Researcher: The target is a putative transcriptional regulator from Methanoregula: MNKKALLTFTKKDEEFVSALVATGTPRTVARVLVYLFKNTEGTMREIEHGTDLNEPQVSIALKHMEDHDWISVSAVAGSGMGRPSKKVALKIPVREIVDMIEEAQKSAIENRLALLKKAKGYVA

The starting antibody Fv, with heavy (HC) and light (LC) chains each numbered sequentially, is: VH: EVQLVESGGGLVQPGGSLRLSCAASGFDLSYRFIHWVRQSPGKGLEWVARIRSYNDDIRYADSVKGRFTISADTSKNTAYLQMNSLRAEDTAIYYCSRELGGFGEGFGYWGQGTLVTVSS VL: DIQMTQSPILLSASVGDRVTITCRASQDVSNKLAWYQQRTNGSPRLLIYSATNLNSGVPSRFSGSRSGTDFTLTISSLQPEDIADYYCQQLYSFPLTFGAGTKVEIK

Predicted starting complex, target first:
């Protein structure tokens, strides 16, 4: 049997998820990030159970995270049960991922403010 | 404020060696990809190498493989490009750069560049 | 290697003109494409990342678009300070290749 996640989401974990979502991170991505903050790695089943997300939801989140090079996804060839299992691991600490998200949010906010300034010029 | 400062360029004869430095400030270099990119009149912009020292993620362009070595000293927050067996076609301005956010989002930060001239 | 074919090589336009520069990838690069501006004696400056996103501090007259493997940088109203060389770069697969550049000048 694959190792189960040892911790469920605490109130603090749910607050962390909420903060990430409120600042623009998709909820599925935020839940997987918080799971990996606590566990650093996991199989697909461990992540599904630990985040309370179904397989399609986890797959969408992992696609997003792979596109940002935050994680690696590997097939574990020696699983022995017919279909290969997938293992997800952080490539960098979640603290650095949050810094990257913050950097992107600053850029997006500056762009939106510039567009609003332009809009105010039309109604002056 | 994110800053990158290259140094170590100069005039060198073919077959010679030179080490370039990329001093980083405003972020921890070990967790970000640092790239070397060179620019010459004949070839334009050419990606050379990258490193993320936290997990030893290193890549080279084929044109420099075996001759150039990218490395980092995290205690000095500095990346290096050791260039050996230099050829005339290695003559270029060498930039270090960092990606904006994650992989594939573009090189958001660039140094001022350092000139390497390989000539007899 | 993924070849990035940029056109035109030279673009002359008047202040206020709408200017477009195109970049074609030799194969799919997803949205992993960036646009850079380089003024004389300057370093490259990131304008557009992920094909369509405006980088912080870049004027809103710049925009990027994608249709398959064809990418476009648009300057909606050319300004004198936009005289520069412009480059595309794919960041999809190694080596991370650049286009040959487009020189933009005011006529």
């Amino acid at each position: 049997m694959n190792k189960k996640a040892l911790l469920t989401f605490t109130k603090k974990d749910e607050e962390f998820v909420s903060a990430l979502v409120a600042t623009g991170t998709p909820r599925t991505v935020a839940r997987v990030l918080v799971y990996l903050f606590k566990n650093t790695e996991g199989t697909m089943r461990e992540i599904e159970h630990g985040t309370d997300l179904n397989e399609p939801q986890v797959s969408i989140a992992l696609k997003h995270m792979e596109d940002h090079d935050w994680i690696s996804v590997s097939a574990v060839a020696g699983s022995g049960m017919g279909r290969p299992s997938k293992k997800v691991a952080l490539k960098i600490p979640v603290r650095e991922i949050v810094d990257m998200i913050e950097e992107a949010q600053k850029s997006a906010i500056e762009n939106r403010l510039a567009l609003l300034k332009k809009a105010k010029g039309y109604v002056a | 404020e994110v800053q990158l400062v290259e140094s170590g360029g100069g005039l060198v004869q073919p077959g010679g060696s030179l080490r370039l430095s990329c001093a980083a400030s405003g972020f921890d270099l070990s967790y970000r990809f640092i790239h070397w990119v060179r620019q010459s009149p004949g070839k334009g912009l050419e990606w050379v190498a990258r490193i993320r020292s936290y997990n030893d993620d290193i890549r080279y362009a084929d044109s420099v493989k075996g001759r150039f070595t990218i490395s980092a000293d995290t205690s000095k927050n500095t990346a290096y490009l050791q260039m050996n067996s230099l050829r005339a076609e290695d003559t270029a301005i060498y930039y270090c750069s960092r990606e904006l956010g994650g992989f594939g989002e573009g090189f958001g930060y660039w140094g001022q560049g350092t000139l390497v001239t390989v000539s007899s | 290697d993924i070849q990035m074919t940029q056109s035109p090589i030279l673009l002359s336009a008047s202040v206020g003109d709408r200017v477009t520069i195109t970049c074609r990838a030799s194969q799919d690069v997803s949205n992993k494409l960036a646009w850079y501006q380089q003024r004389t004696n300057g370093s490259p400056r990131l304008l557009i990342y992920s094909a369509t996103n405006l980088n912080s501090g870049v004027p809103s007259r710049f925009s990027g678009s994608r249709s398959g493997t064809d990418f476009t940088l648009t300057i909606s109203s050319l300004q004198p300070e936009d005289i520069a060389d412009y480059y595309c770069q794919q960041l999809y697969s190694f080596p991370l290749t650049f286009g040959a550049g487009t020189k933009v000048e005011i006529k």

Modeller: All structures and binding effects here are predicted, not measured, and could be mistaken.

Researcher: Would the design with HC Y31H and LC N55L bind less well than the start, our reference?

Modeller: Yes, far less well in the prediction. HC Tyr31 rests against target Pro93 and Glu96, while LC Asn55 only grazes target Ser107. The variant has no reliable pose. Smaller, more polar histidine may pack poorly, but the two swaps can't be separated.

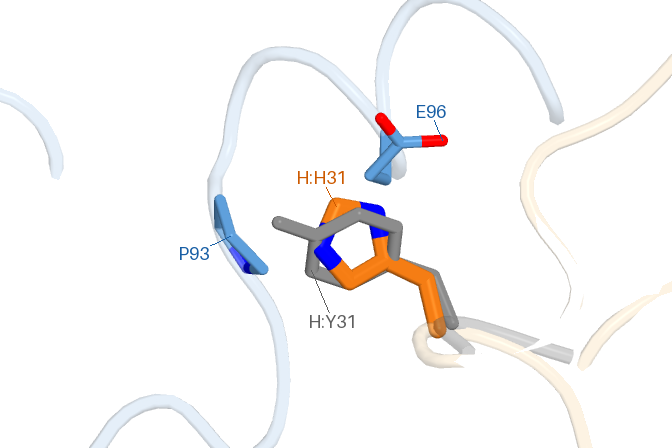
HC Y31H overlaid on the reference pose, with the old side chain gray, the new one orange, and target Pro93 and Glu96 blue. Each close-up shows one of several predicted models, with close polar atoms joined by dashes; the text counts only contacts that most of the models share.

Researcher: Does HC Y31F lose or gain affinity?

Modeller: Neither; predicted affinity is about the same, so the reference stays. Phenylalanine covers target Pro93 and Glu96 as tyrosine does, suggesting that the hydroxyl is dispensable.

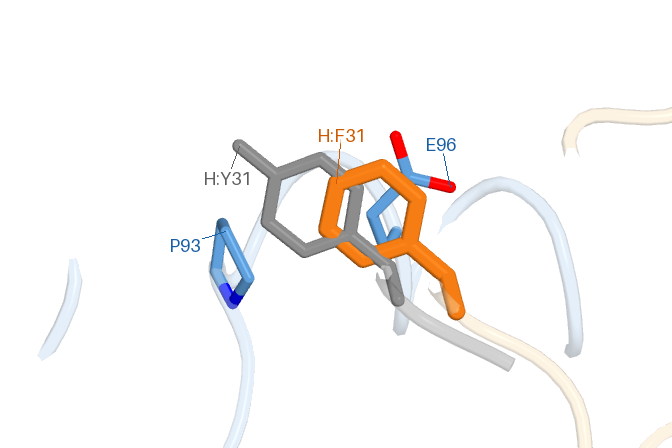
HC Y31F beside target Pro93 and Glu96.

Researcher: How do HC R98Y and HC L100S together alter recognition?

Modeller: Predicted recognition worsens sharply. HC Arg98 forms a salt bridge with target Glu103, which HC Leu100 just brushes. The variant can't be placed with confidence. Losing the positive charge is a plausible cause, though the serine may contribute.

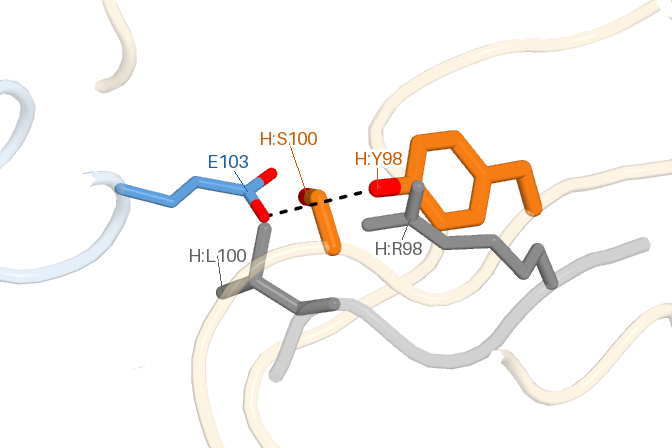
HC R98Y and HC L100S near target Glu103.

Researcher: With HC R32N and HC F103R, does the design bind less or more avidly?

Modeller: Much less avidly, as modelled, with no dependable pose. HC Arg32 lies against target Met100 and pairs with target Glu103, while HC Phe103 leans on target Asp69. Asparagine lacks arginine's reach and charge, and the other swap removes an aromatic ring. Either could matter.

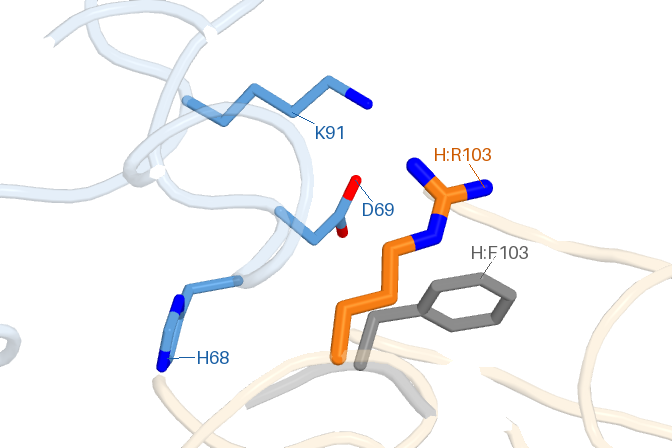
HC F103R overlaid on the reference pose, with target His68, Asp69 and Lys91.

Researcher: Consider HC R98N. Does it raise, lower or preserve binding?

Modeller: It greatly lowers predicted binding. Short, neutral asparagine can't reproduce the salt bridge to target Glu103, and no convincing pose emerges. This single swap suggests that HC position 98 needs a long, positive side chain.

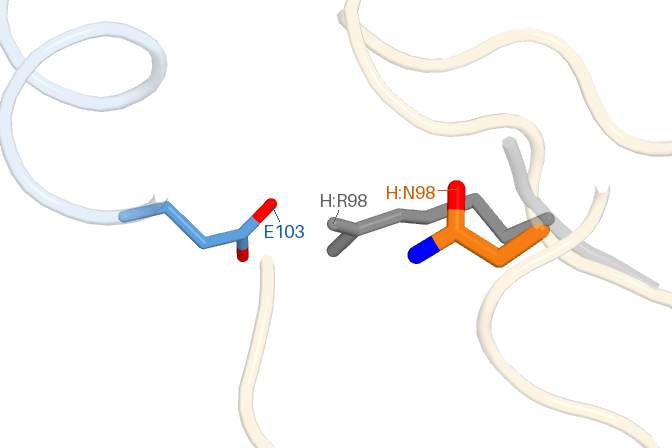
HC R98N overlaid on the reference pose, with target Glu103.

Researcher: Would HC G101Y bind less well than the reference?

Modeller: No, it is predicted to bind far better, and becomes the reference. Glycine hardly reaches target Met100 and Glu103. Tyrosine lies along the target helix at Glu103, Ala104 and Ser107 and hydrogen-bonds to that serine, probably filling vacant space.

Elsewhere, HC Phe103 shifts from target Asp69 to target Trp70 and Met100, and HC Asp57 gains a salt bridge with target Lys91. HC Arg52 loses its bridge to target Asp69, and LC Ser56 its hydrogen bond to target Glu110.

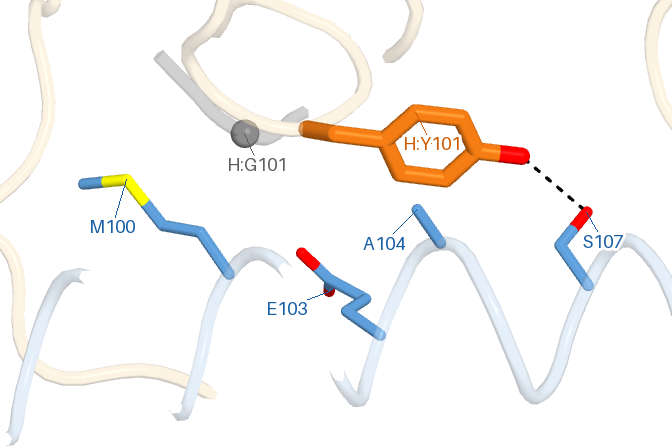
HC G101Y with target Met100, Glu103, Ala104 and Ser107.

Researcher: Does HC Y31N lose or gain affinity against this reference?

Modeller: It loses a great deal of predicted affinity. The ring covering target Pro93 and Glu96 is gone, and the pose becomes uncertain. Since phenylalanine is tolerated here, a broad, hydrophobic ring seems to be what counts.

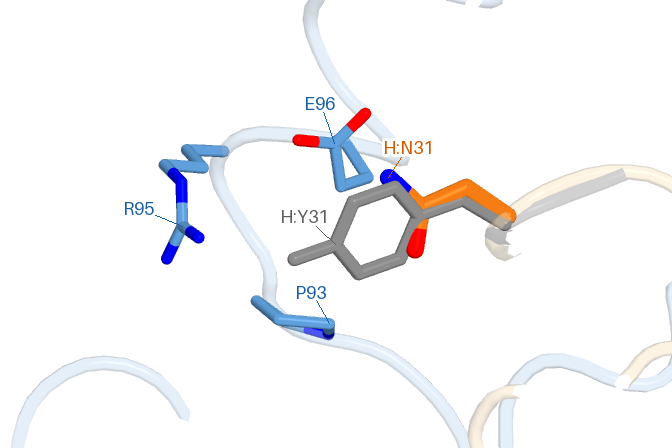
HC Y31N overlaid on the reference pose, with target Pro93, Arg95 and Glu96.

Researcher: How does HC F33V alter recognition?

Modeller: Computed recognition becomes much worse. HC Phe33 sits against target Asp69, whereas the valine design finds no trustworthy pose. A short, branched side chain may be unable to reach that target loop.

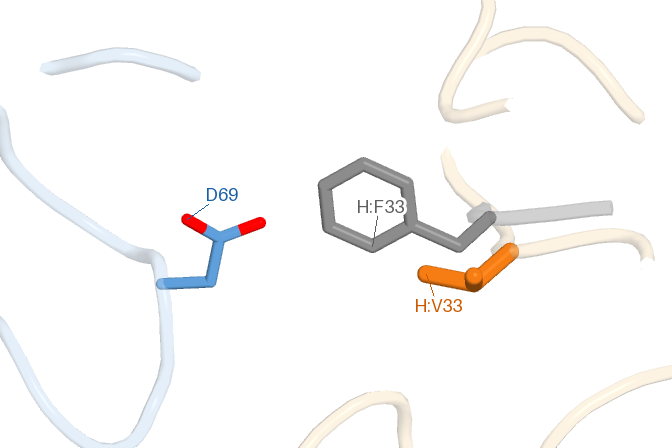
HC F33V near target Asp69.

Researcher: Does LC Y92N bind less or more avidly?

Modeller: About equally avidly, by prediction, so the reference is unchanged. Neither tyrosine nor asparagine keeps a lasting contact with the target, which may explain the tolerance.

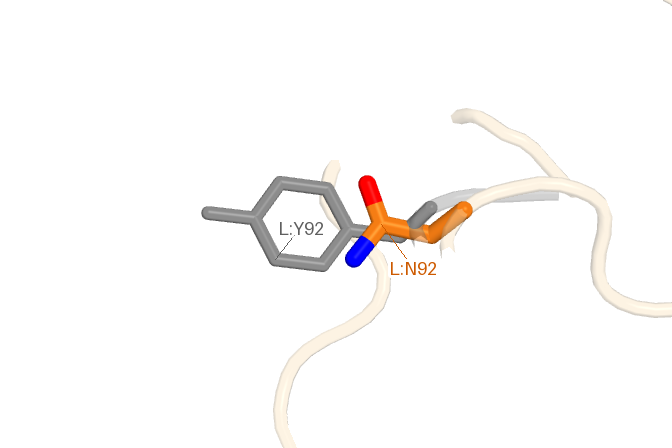
LC Y92N, with no target residue close enough to draw.

Researcher: Consider HC R32L. Does it raise, lower or preserve binding?

Modeller: It lowers modelled binding severely, leaving no reliable pose. Leucine might suit target Met100, which the arginine touches, but can't replace the salt bridge to target Glu103. Hydrophobic bulk alone appears insufficient.

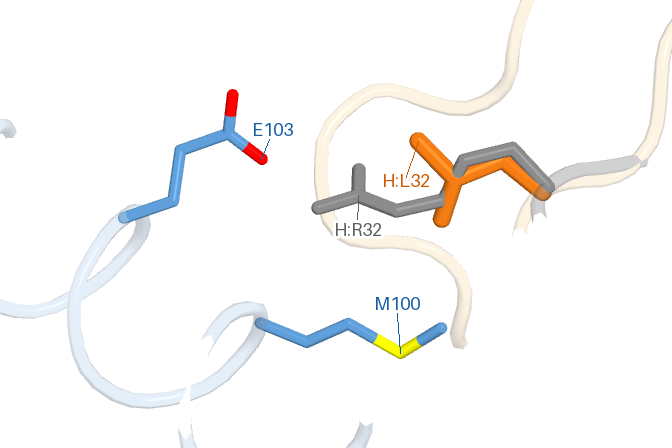
HC R32L overlaid on the reference pose, with target Met100 and Glu103.

Researcher: Would HC F33D with HC Y101W bind less well?

Modeller: Yes, it is expected to bind far less well, and its placement is uncertain. Aspartate replaces a ring beside target Asp69, inviting charge repulsion. Tryptophan may be too bulky where tyrosine fits against target Glu103, Ala104 and Ser107. Neither effect is isolated.

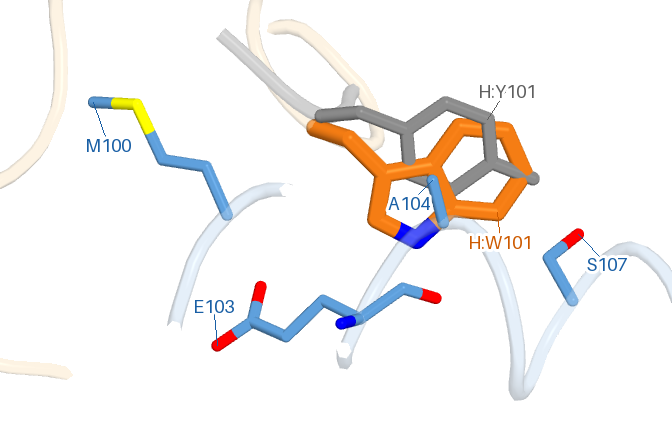
HC Y101W with target Met100, Glu103, Ala104 and Ser107.

Researcher: Does HC L100R lose or gain affinity?

Modeller: It suffers a large predicted loss. Leucine only skims target Glu103, while arginine hydrogen-bonds to target Ser107, and HC Arg52 regains its bridge to target Asp69. However, HC Tyr101 no longer packs against target Ser107, HC Phe103 leaves target Trp70, and HC Asp57 loses its bridge to target Lys91. The arginine may win its hydrogen bond at the expense of more valuable packing.

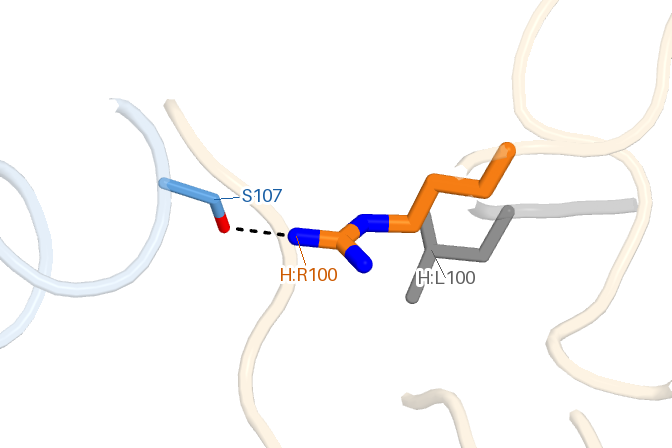
HC L100R beside target Ser107.

Researcher: How do HC Y101F and LC Y92N together alter recognition?

Modeller: Predicted recognition improves, and both swaps enter the reference. HC Phe101 still covers target Glu103, Ala104 and Ser107, without the hydrogen bond. LC position 92 still has no stable target contact.

HC Arg52 trades a hydrogen bond to target Asp69's backbone for a salt bridge with that residue, which HC Phe103 now touches in place of HC Phe33. The LC Leu54 backbone gains a hydrogen bond to target Asn111, while HC Asp57 loses its bridge to target Lys91. Because LC Y92N alone changes little, the phenylalanine is the likelier cause, though a joint effect is possible.

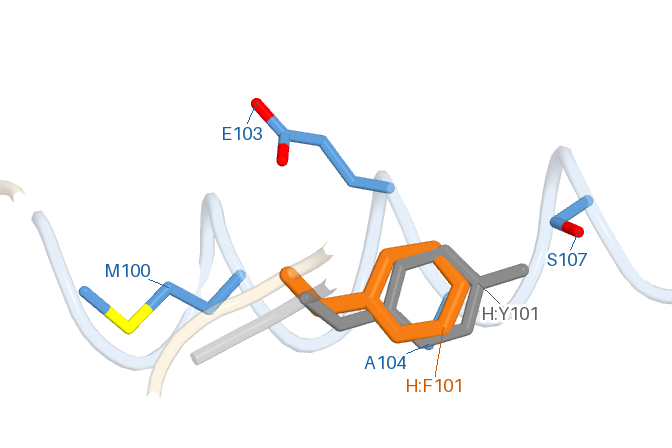
HC Y101F with target Met100, Glu103, Ala104 and Ser107.

Researcher: Does LC F94V bind less or more avidly?

Modeller: More avidly, as computed, and it becomes the reference. Neither phenylalanine nor valine touches the target consistently, so the contacts don't explain the gain.

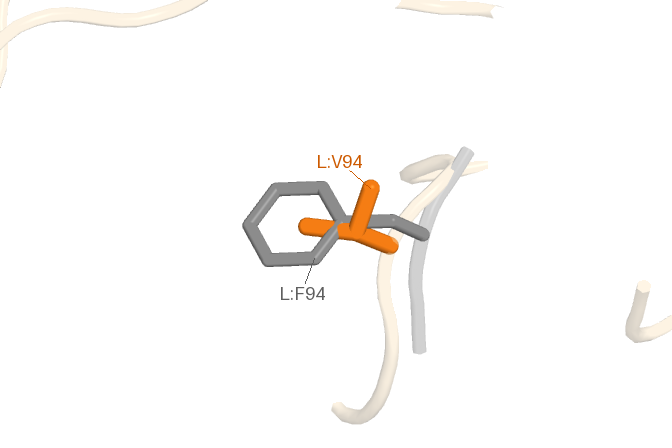
LC F94V, with no target residue close enough to draw.

Researcher: Consider HC Y31T with HC F101Y. Do they raise, lower or preserve binding?

Modeller: They greatly lower predicted binding. HC Thr31 touches and hydrogen-bonds to target Glu96 but loses tyrosine's contact with target Pro93. HC Tyr101 keeps the helix packing and restores the hydrogen bond to target Ser107.

HC Phe103 moves from target Asp69 to target Trp70 and Met100, and hydrogen bonds disappear from LC Leu54 to target Asn111 and from LC Ser60 to target Lys118. Uncovering the proline would fit the other results at HC position 31, but both swaps may contribute.

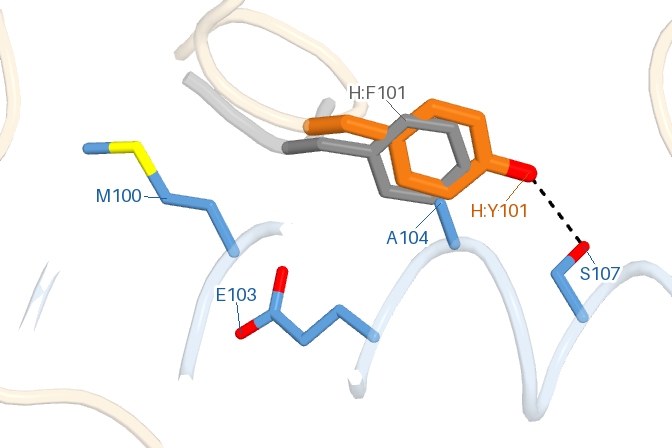
HC F101Y with target Met100, Glu103, Ala104 and Ser107.

Researcher: Which design is best overall?

Modeller: The one carrying HC G101F, LC Y92N and LC F94V. It is predicted to bind far better than the start, with a confidently modelled interface. Its sequence is: VH: EVQLVESGGGLVQPGGSLRLSCAASGFDLSYRFIHWVRQSPGKGLEWVARIRSYNDDIRYADSVKGRFTISADTSKNTAYLQMNSLRAEDTAIYYCSRELFGFGEGFGYWGQGTLVTVSS VL: DIQMTQSPILLSASVGDRVTITCRASQDVSNKLAWYQQRTNGSPRLLIYSATNLNSGVPSRFSGSRSGTDFTLTISSLQPEDIADYYCQQLNSVPLTFGAGTKVEIK

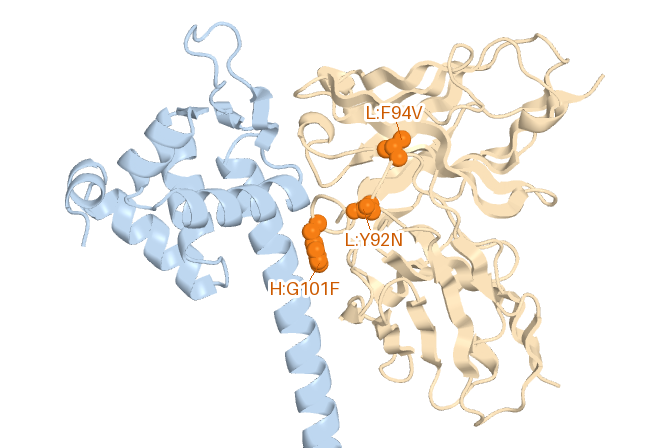
The final complex, with the target pale blue, the binder pale orange and side chains that differ from the start as orange spheres.

Researcher: What does this target want from a binder?

Modeller: The predictions favor long, positive side chains, HC Arg32 and Arg98, around target Glu103. They also favor aromatic rings: tyrosine or phenylalanine at HC position 31 over target Pro93, and a ring at HC position 101, apparently best as phenylalanine, along target Glu103, Ala104 and Ser107. HC Phe33 seems worth keeping, although its direct contact is absent from the final model.

HC Arg52, Tyr54 and Phe103 cover the target patch around Asp69 and Ile92, and the LC adds hydrogen bonds to target Asp67, Glu110, Asn111 and Lys118, though no swap isolates their value.

The predictions disfavor neutral replacements for HC Arg32 or Arg98, small side chains at HC positions 31 and 33, and arginine at HC position 100. An extra hydrogen bond seems a poor trade here when it costs aromatic packing.